Student: The target is the phosphocarrier protein HPr from an unclassified Streptomyces: MPERHATVLCSQGLHARPAAAFARAAAETSHRITVRRTDGNPVSGSSTLMLMSLGLKEGEQVVLASDDETAGPALDHLAALLATELDGQ

The starting nanobody, numbered sequentially along its chain, is: EVQLVESGGGLVQPGGSLRLSCAASDYTFSSRDMGWYRQAPGKGREFVAAITPGGITYYADSVKGRFTISRDNSKNTVYLQMNSLRAEDTAVYYCAADGLGGNFELYWGQGTQVTVSS

The predicted pose of the binder on its target:
Amino acid sequence: MPERHATVLCSQGLHARPAAAFARAAAETSHRITVRRTDGNPVSGSSTLMLMSLGLKEGEQVVLASDDETAGPALDHLAALLATELDGQ
Amino acid sequence: EVQLVESGGGLVQPGGSLRLSCAASDYTFSSRDMGWYRQAPGKGREFVAAITPGGITYYADSVKGRFTISRDNSKNTVYLQMNSLRAEDTAVYYCAADGLGGNFELYWGQGTQVTVSS
Repeated sequence: MPERHATVLCSQGLHARPAAAFARAAAETSHRITVRRTDGNPVSGSSTLMLMSLGLKEGEQVVLASDDETAGPALDHLAALLATELDGQ
Repeated sequence: EVQLVESGGGLVQPGGSLRLSCAASDYTFSSRDMGWYRQAPGKGREFVAAITPGGITYYADSVKGRFTISRDNSKNTVYLQMNSLRAEDTAVYYCAADGLGGNFELYWGQGTQVTVSS
């Protein structure tokens, strides 16, 4: 199962607006995307509410994963999005 | 469109308890992740607790063991039982629901004030 490690660089963390932007991008990949803290349980990457439940702050690391072996490029894209403000578009 | 109405807030002494309710107007309530968030003056909105349609619960570390989220799908209502309240729990508490298909913004209630003061 492909995975990517990423750092949240949103200055306010993965708050409501950046979480919604990420959830939309994850849903648009057509892959099942999960997100977890390095020591936590995965949540759906397409659920704004569950992304916010992770409590991710600026500088914290996450693991992006999919059960689809072809999801590598999608995971790379989503990881790059976390390096932006997301809510600034 | 989802409308969320919170109730049950109030003034309580440290160590006290309150139970918040959030009634939803939406037939899709039983299929939604639901949550509670809070906002203290001058701060951003902070995650408190969430519950899946299947009843799996998540809590912020600051409330774990003191707060309990639950849902009653027959009443389209989510609850937050708050025990052992502290001054730090003072905030406006908001109910939240995931958006409808294709909409990734959350639906928010109006909020209910919880004040913990001696």

Where does it sit?

Tutor: On a largely helical face of HPr that includes Ala20, Ala23, Arg24, Ala27, Val43 and the stretch from Ser47 to Ser53. The nanobody meets it with its CDR loops and with framework residues Tyr37 and Phe47. All structures and effects here are a model's predictions, plausible but untested.

Student: The first candidate has Ser31Leu in CDR1 and Asp98Asn in CDR3. Ser31 has no stable contact, while Asp98 hydrogen-bonds to HPr's Ser47 and Leu49 backbone and rests against Leu49. What happens?

Tutor: Predicted binding is improved, and this becomes the parent sequence. Leu31 makes no lasting contact either. Asn98 keeps the aspartate's interactions and adds a hydrogen bond to HPr's Thr48 backbone, though this pairing cannot separate the two effects.

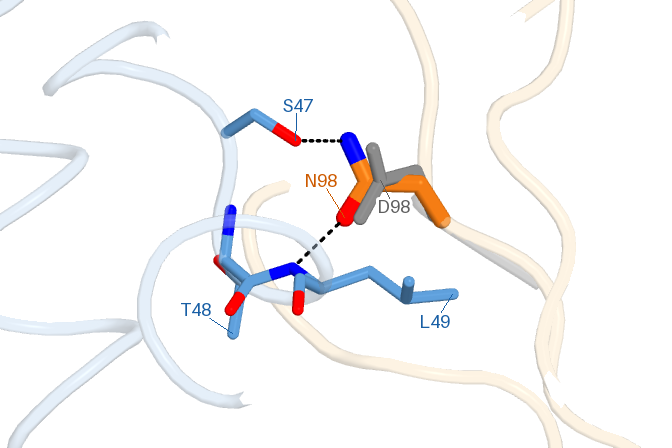
Asp98Asn beside HPr's Ser47, Thr48 and Leu49, with the old side chain gray, the new one orange and target residues blue. These views use one predicted model apiece and draw its polar contacts as dashes; the discussion ignores those that don't recur across predictions.

Student: What about Asn98Asp alone, changing the residue that bonds to Ser47, Thr48 and Leu49?

Tutor: It scores below the parent, which stays. The Thr48 bond disappears while Leu31 remains, so the earlier gain points to Asn98. A neutral amide can both donate and accept hydrogen bonds, and probably tolerates burial beside Leu49 better than a carboxylate.

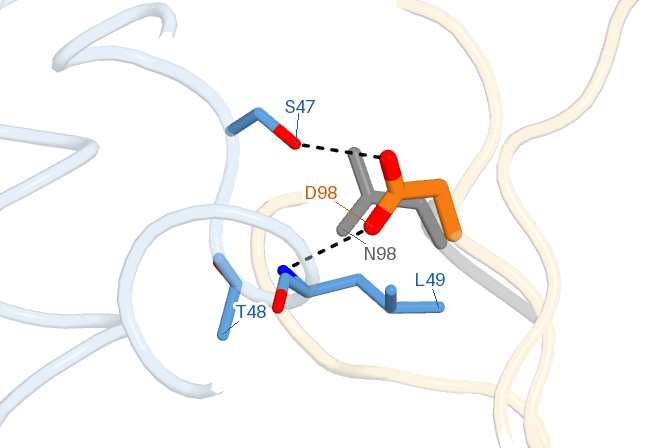
Asn98Asp beside HPr's Ser47, Thr48 and Leu49.

Student: And Pro53Ser in the nanobody's CDR2, where the proline has no consistent contact with HPr?

Tutor: Predicted binding is essentially unchanged, so proline stays. The serine also finds no partner, which likely explains the indifference.

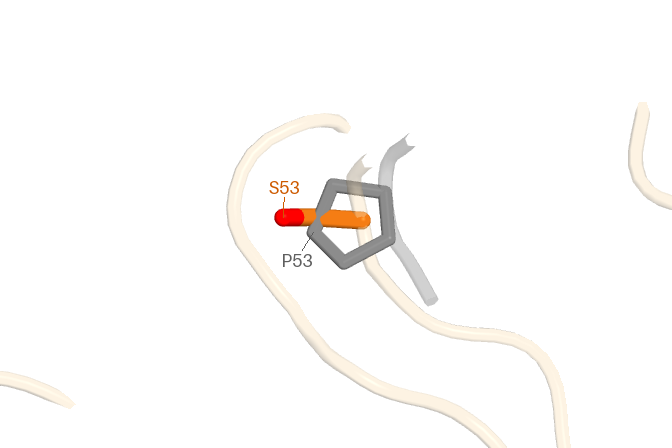
Pro53Ser, with no target residue near enough to draw.

Student: Tyr58, also in CDR2, lies against HPr's Val43 and Met50. How does Tyr58Arg fare?

Tutor: It is predicted to boost binding and joins the parent sequence. Arginine retains both contacts and also touches and hydrogen-bonds to HPr's Ser53. Its long aliphatic stem seems to cover the nonpolar surface as the ring did, while its polar tip reaches a new partner.

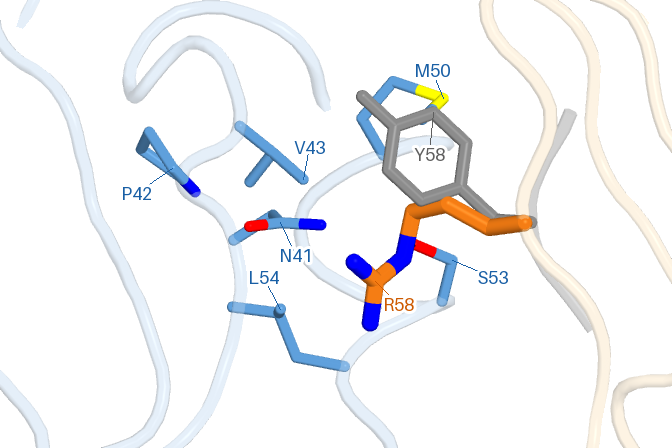
Tyr58Arg near HPr's Val43, Met50 and Ser53.

Student: Next come Thr52Phe in CDR2 and Ala97Gly in CDR3. Thr52 touches HPr's Met50, and Ala97 only grazes Leu49.

Tutor: Predicted binding is sharply reduced, and both are dropped. Phe52 contacts Leu49 and Met50, but the nanobody's Asp33, Ala50 and Arg58 all lose Met50. The ring may displace that methionine from its neighbours. Gly97, still marginal to Leu49, could also loosen the loop.

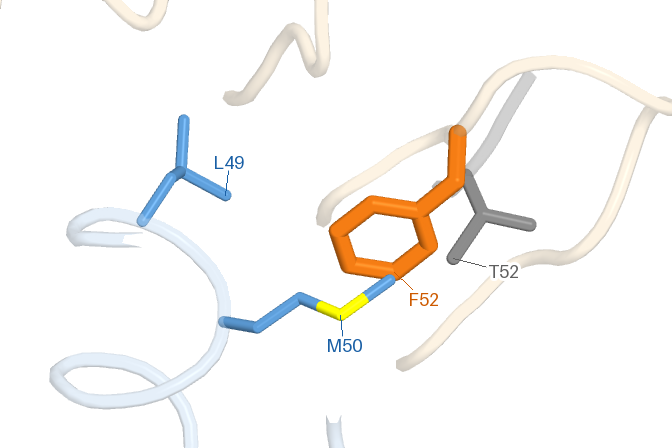
Thr52Phe beside HPr's Leu49 and Met50.

Student: Does Asn103Val matter? That CDR3 asparagine has no regular partner on HPr.

Tutor: The candidate scores level with the parent and is not adopted. Valine makes no stable contact either, so its nonpolar surface apparently has nothing to cover.

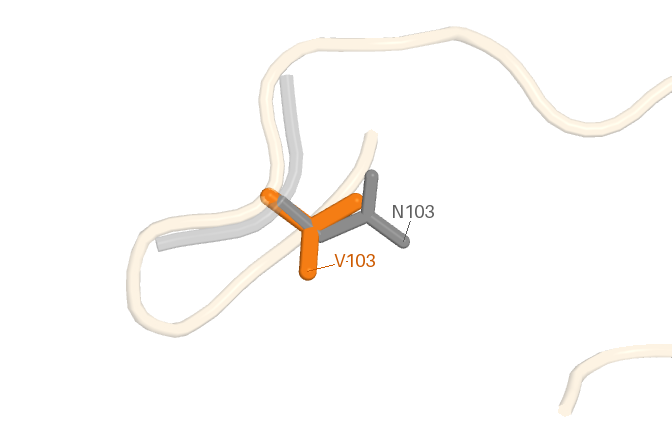
Asn103Val, with no target residue within drawing range.

Student: Consider Asp33Gly with Arg58Lys. Asp33, in CDR1, bonds to HPr's Ser47 and touches Leu49 and Met50. Arg58 touches Val43, Met50 and Ser53, bonding to the last.

Tutor: Together they are predicted to diminish binding greatly, so the parent stands. Gly33 merely brushes Leu49. Lys58 touches Met50, Ser53 and Leu54 but loses Val43, and the nanobody's Ala50 shifts from Met50 to Leu49. The hydrogen bonds from both positions vanish, a plausible cause, though neither substitution is isolated.

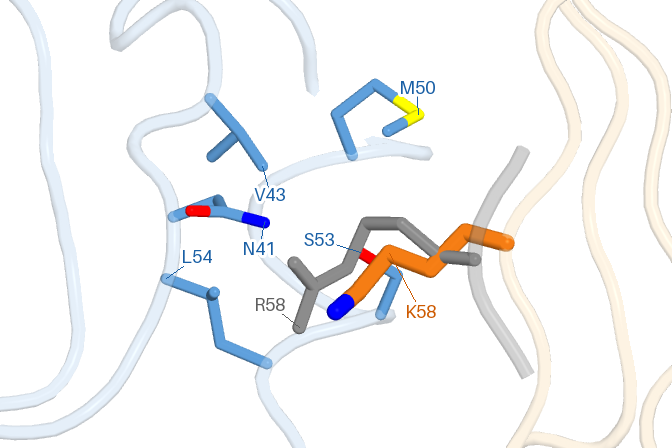
Arg58Lys near HPr's Val43, Met50, Ser53 and Leu54.

Student: What of Thr52Lys with Phe104Met? Thr52 meets HPr's Met50. Phe104, in CDR3, covers Ala20, Ala23, Arg24 and Ala27, and its backbone bonds to Thr48.

Tutor: This scores far below the parent and is discarded. Met104 keeps the backbone bond and most contacts but loses Ala27, while Lys52 still touches Met50. A broad ring may cover that alanine-rich helix better than a flexible chain, or the lysine's charge may be unwelcome beside methionine.

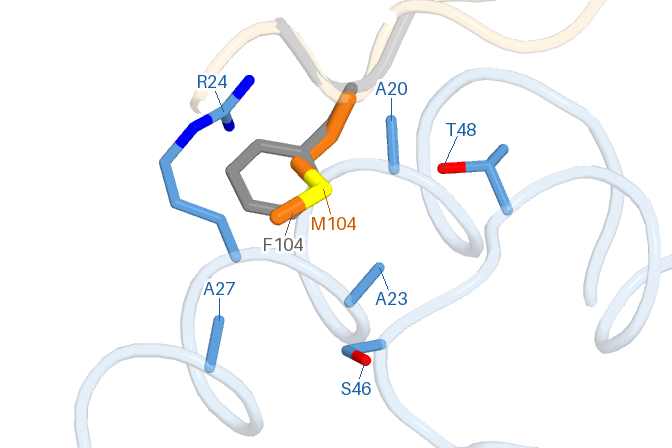
Phe104Met against HPr's Ala20, Ala23, Arg24 and Ala27.

Student: And Ile56Ser, at a CDR2 position without lasting contact?

Tutor: Predicted binding hardly moves, and isoleucine is retained. Serine does not engage HPr either, suggesting that this side chain lies outside the interface.

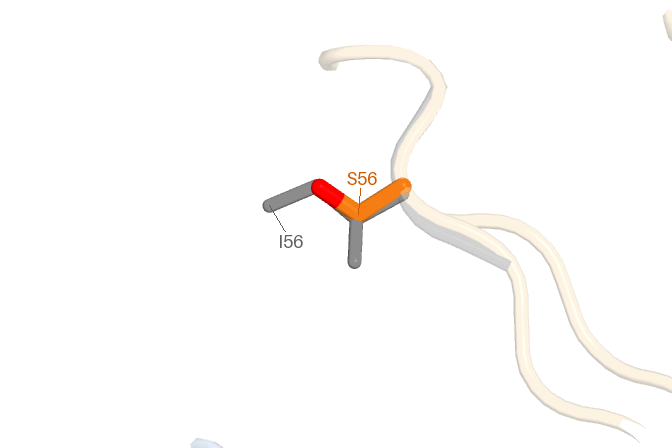
Ile56Ser, with no target residue close enough to show.

Student: Now Asp33Pro with Ala96Gly. Asp33 has its Ser47 bond and its Leu49 and Met50 contacts, while Ala96, in CDR3, just skims Leu49.

Tutor: Predicted binding is reduced, so neither carries forward. Pro33 keeps only Met50, and Gly96 remains marginal. Proline's side chain cannot hydrogen-bond to Ser47, which may explain the loss, although the glycine could contribute.

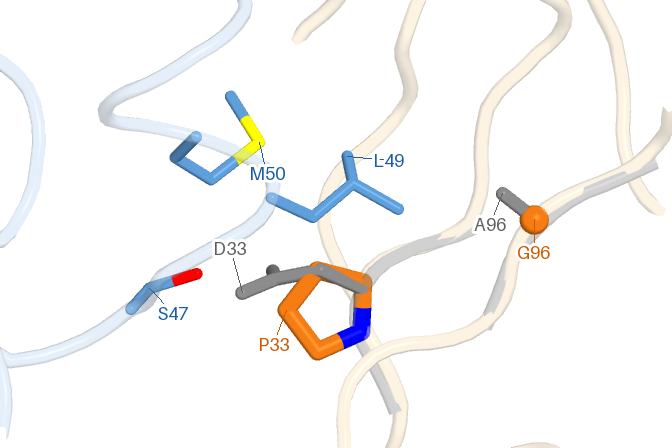
Asp33Pro and Ala96Gly near HPr's Ser47, Leu49 and Met50.

Student: How about Arg58Phe with Asn98Asp? Arg58 spans HPr's Val43, Met50 and Ser53, and Asn98 bonds to Ser47, Thr48 and Leu49.

Tutor: The pair scores far below the parent and is set aside. Phe58 keeps Val43 and Met50 but loses Ser53, and Asp98 loses the Thr48 bond. The nanobody's Tyr37 gains a bond to the Leu49 backbone, apparently too little to compensate.

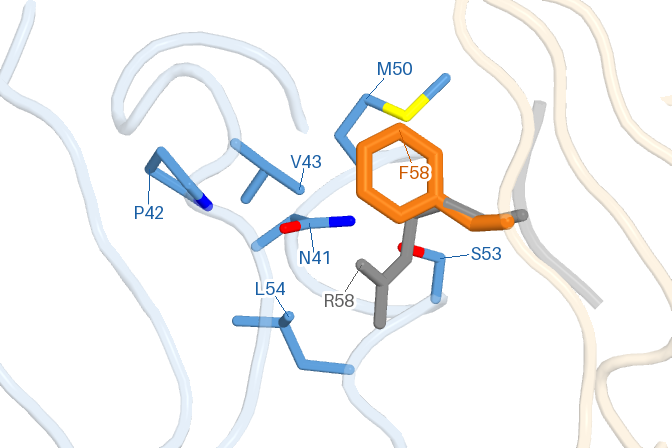
Arg58Phe, from the paired substitution, near HPr's Val43, Met50 and Ser53.

Student: And Arg58Phe alone, replacing that same contact with Val43, Met50 and Ser53?

Tutor: It is predicted to diminish binding, though less than the pair, so arginine stays. The ring again touches only Val43 and Met50, and the nanobody's Thr52 loses Met50. Tyrosine and phenylalanine both lack the bond to HPr's Ser53, which supports that bond as arginine's advantage.

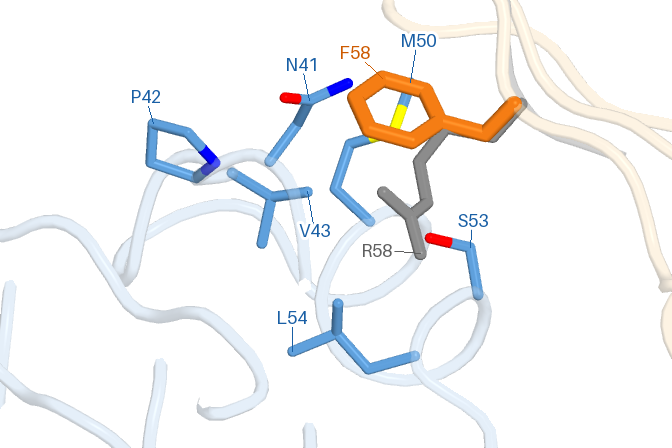
Arg58Phe alone near HPr's Val43, Met50 and Ser53.

Student: Take Gly35Arg with Leu106Phe. Gly35, in CDR1, is at the fringe of HPr's Leu49. Leu106, in CDR3, rests on Thr48, Leu49 and Met52.

Tutor: Predicted binding is greatly reduced, and the parent is kept. The model cannot place this nanobody reliably, so its contacts are unknown. Both side chains grow near Leu49, making crowding a reasonable guess.

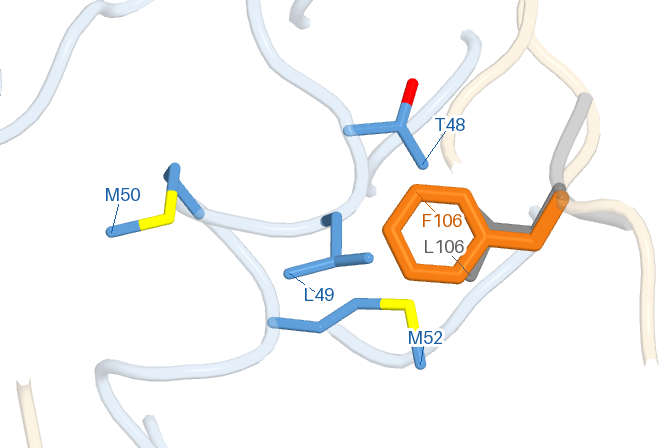
Leu106Phe, overlaid on the earlier design's pose, near HPr's Thr48, Leu49 and Met52.

Student: What if those positions, with the same original contacts, become Gly35Ile and Leu106Tyr?

Tutor: That also scores far below the parent, with no trustworthy placement, and is rejected. An uncharged residue at 35 does not rescue the pairing, which fits a shortage of room. Either position could be responsible.

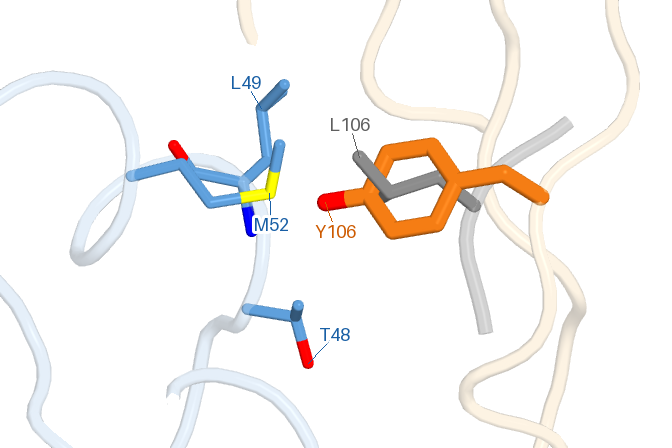
Leu106Tyr near HPr's Thr48, Leu49 and Met52.

Student: Then Asp33Phe with Thr52Trp? Both original residues touch HPr's Met50, and Asp33 also meets Ser47 and Leu49.

Tutor: They are predicted to diminish binding severely and are not kept. No dependable arrangement emerges. The rings may compete for space around Met50, and phenylalanine cannot supply aspartate's hydrogen bond.

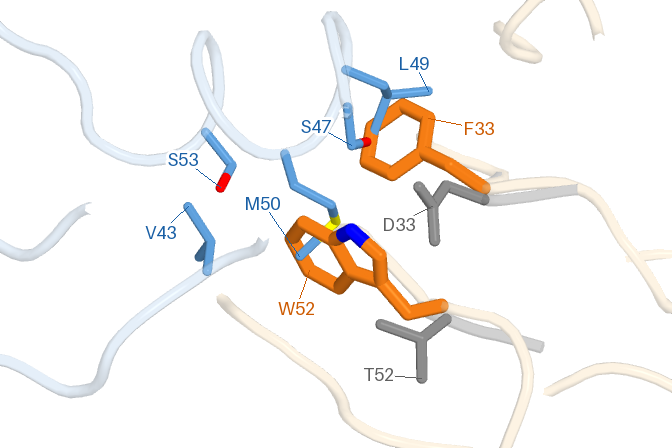
Asp33Phe and Thr52Trp, overlaid on the earlier design's pose, near HPr's Ser47, Leu49 and Met50.

Student: What does Ala96Leu do, given that the alanine scarcely reaches HPr's Leu49?

Tutor: Predicted binding is about the same, so alanine remains. Leucine is equally peripheral, and the nanobody's Asp33 loses its Leu49 contact. The extra bulk seems tolerated without adding useful surface.

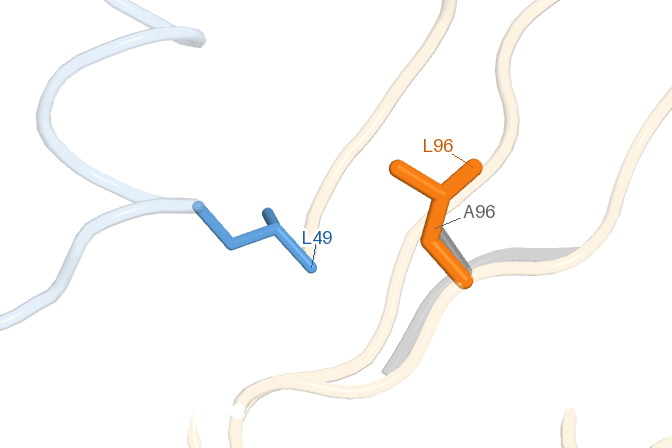
Ala96Leu near HPr's Leu49.

Student: Next is Pro53Ser with Leu106Val. The proline has no stable contact, and Leu106 touches HPr's Thr48, Leu49 and Met52.

Tutor: This scores above the parent sequence and replaces it. Val106 keeps Thr48 and Leu49 but releases Met52, which the nanobody's framework Trp108 now touches. Asp33 loses Leu49, and the new serine has no lasting contact. Since Pro53Ser alone was neutral in an earlier parent, valine is the likelier cause, perhaps by making room for Trp108 to meet Met52.

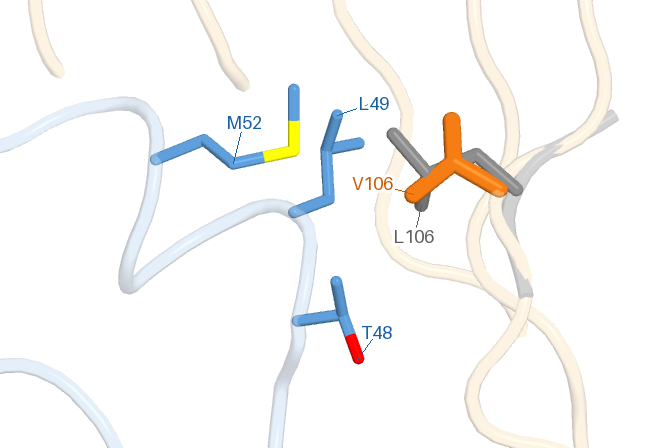
Leu106Val near HPr's Thr48, Leu49 and Met52.

Student: And Arg58Ser with Asn98Ile? Arg58 touches HPr's Val43 and Met50 and bonds to Ser53, while Asn98 bonds to Ser47, Thr48 and Leu49.

Tutor: Predicted binding is reduced steeply, and the parent holds. The model gives no reliable placement. Serine is probably too short to stand in for arginine, and isoleucine's side chain cannot hydrogen-bond, but their effects are not separated.

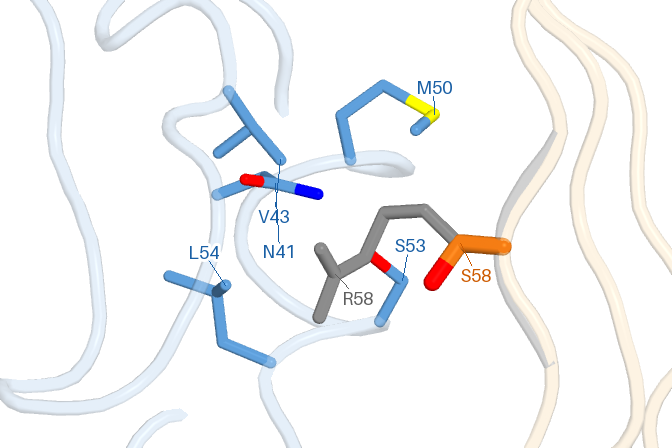
Arg58Ser, overlaid on the earlier design's pose, near HPr's Val43, Met50 and Ser53.

Student: Which design comes out best overall?

Tutor: The one carrying Ser31Leu, Pro53Ser, Tyr58Arg, Asp98Asn and Leu106Val. It scores far above the start and has a confidently modelled interface. Its sequence is: EVQLVESGGGLVQPGGSLRLSCAASDYTFSLRDMGWYRQAPGKGREFVAAITSGGITRYADSVKGRFTISRDNSKNTVYLQMNSLRAEDTAVYYCAANGLGGNFEVYWGQGTQVTVSS

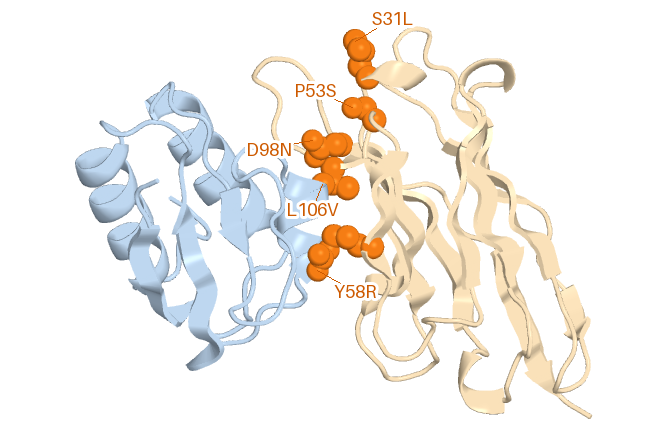
The final complex, with HPr pale blue, the nanobody pale orange and side chains that differ from the start as orange spheres.

Student: So what does this target want from a binder?

Tutor: The predictions favor close nonpolar contact around HPr's Leu49, Met50 and Met52, edged with hydrogen bonds. The clearest preferences are a neutral amide at nanobody position 98, for Ser47 and the Thr48 and Leu49 backbone, and arginine at 58, to cover Val43 and Met50 while bonding to HPr's Ser53.

A compact nonpolar residue at 106 appears to suit, with the nanobody's Tyr37 and Trp108 covering Met52. Paired substitutions suggest keeping Asp33 for Ser47, a small residue such as Thr52 beside Met50, and aromatic Phe104 on the alanine-rich helix. The nanobody's Ala50 and Phe47 also make contact but are never varied, while its positions 53, 56, 96 and 103 tolerate the substitutions tried.

The predictions disfavor aspartate at 98 and aromatic rings at 58. Less certainly, because those changes come in pairs, they argue against removing Asp33's hydrogen bond or adding bulk at 33, 35, 52 and 106.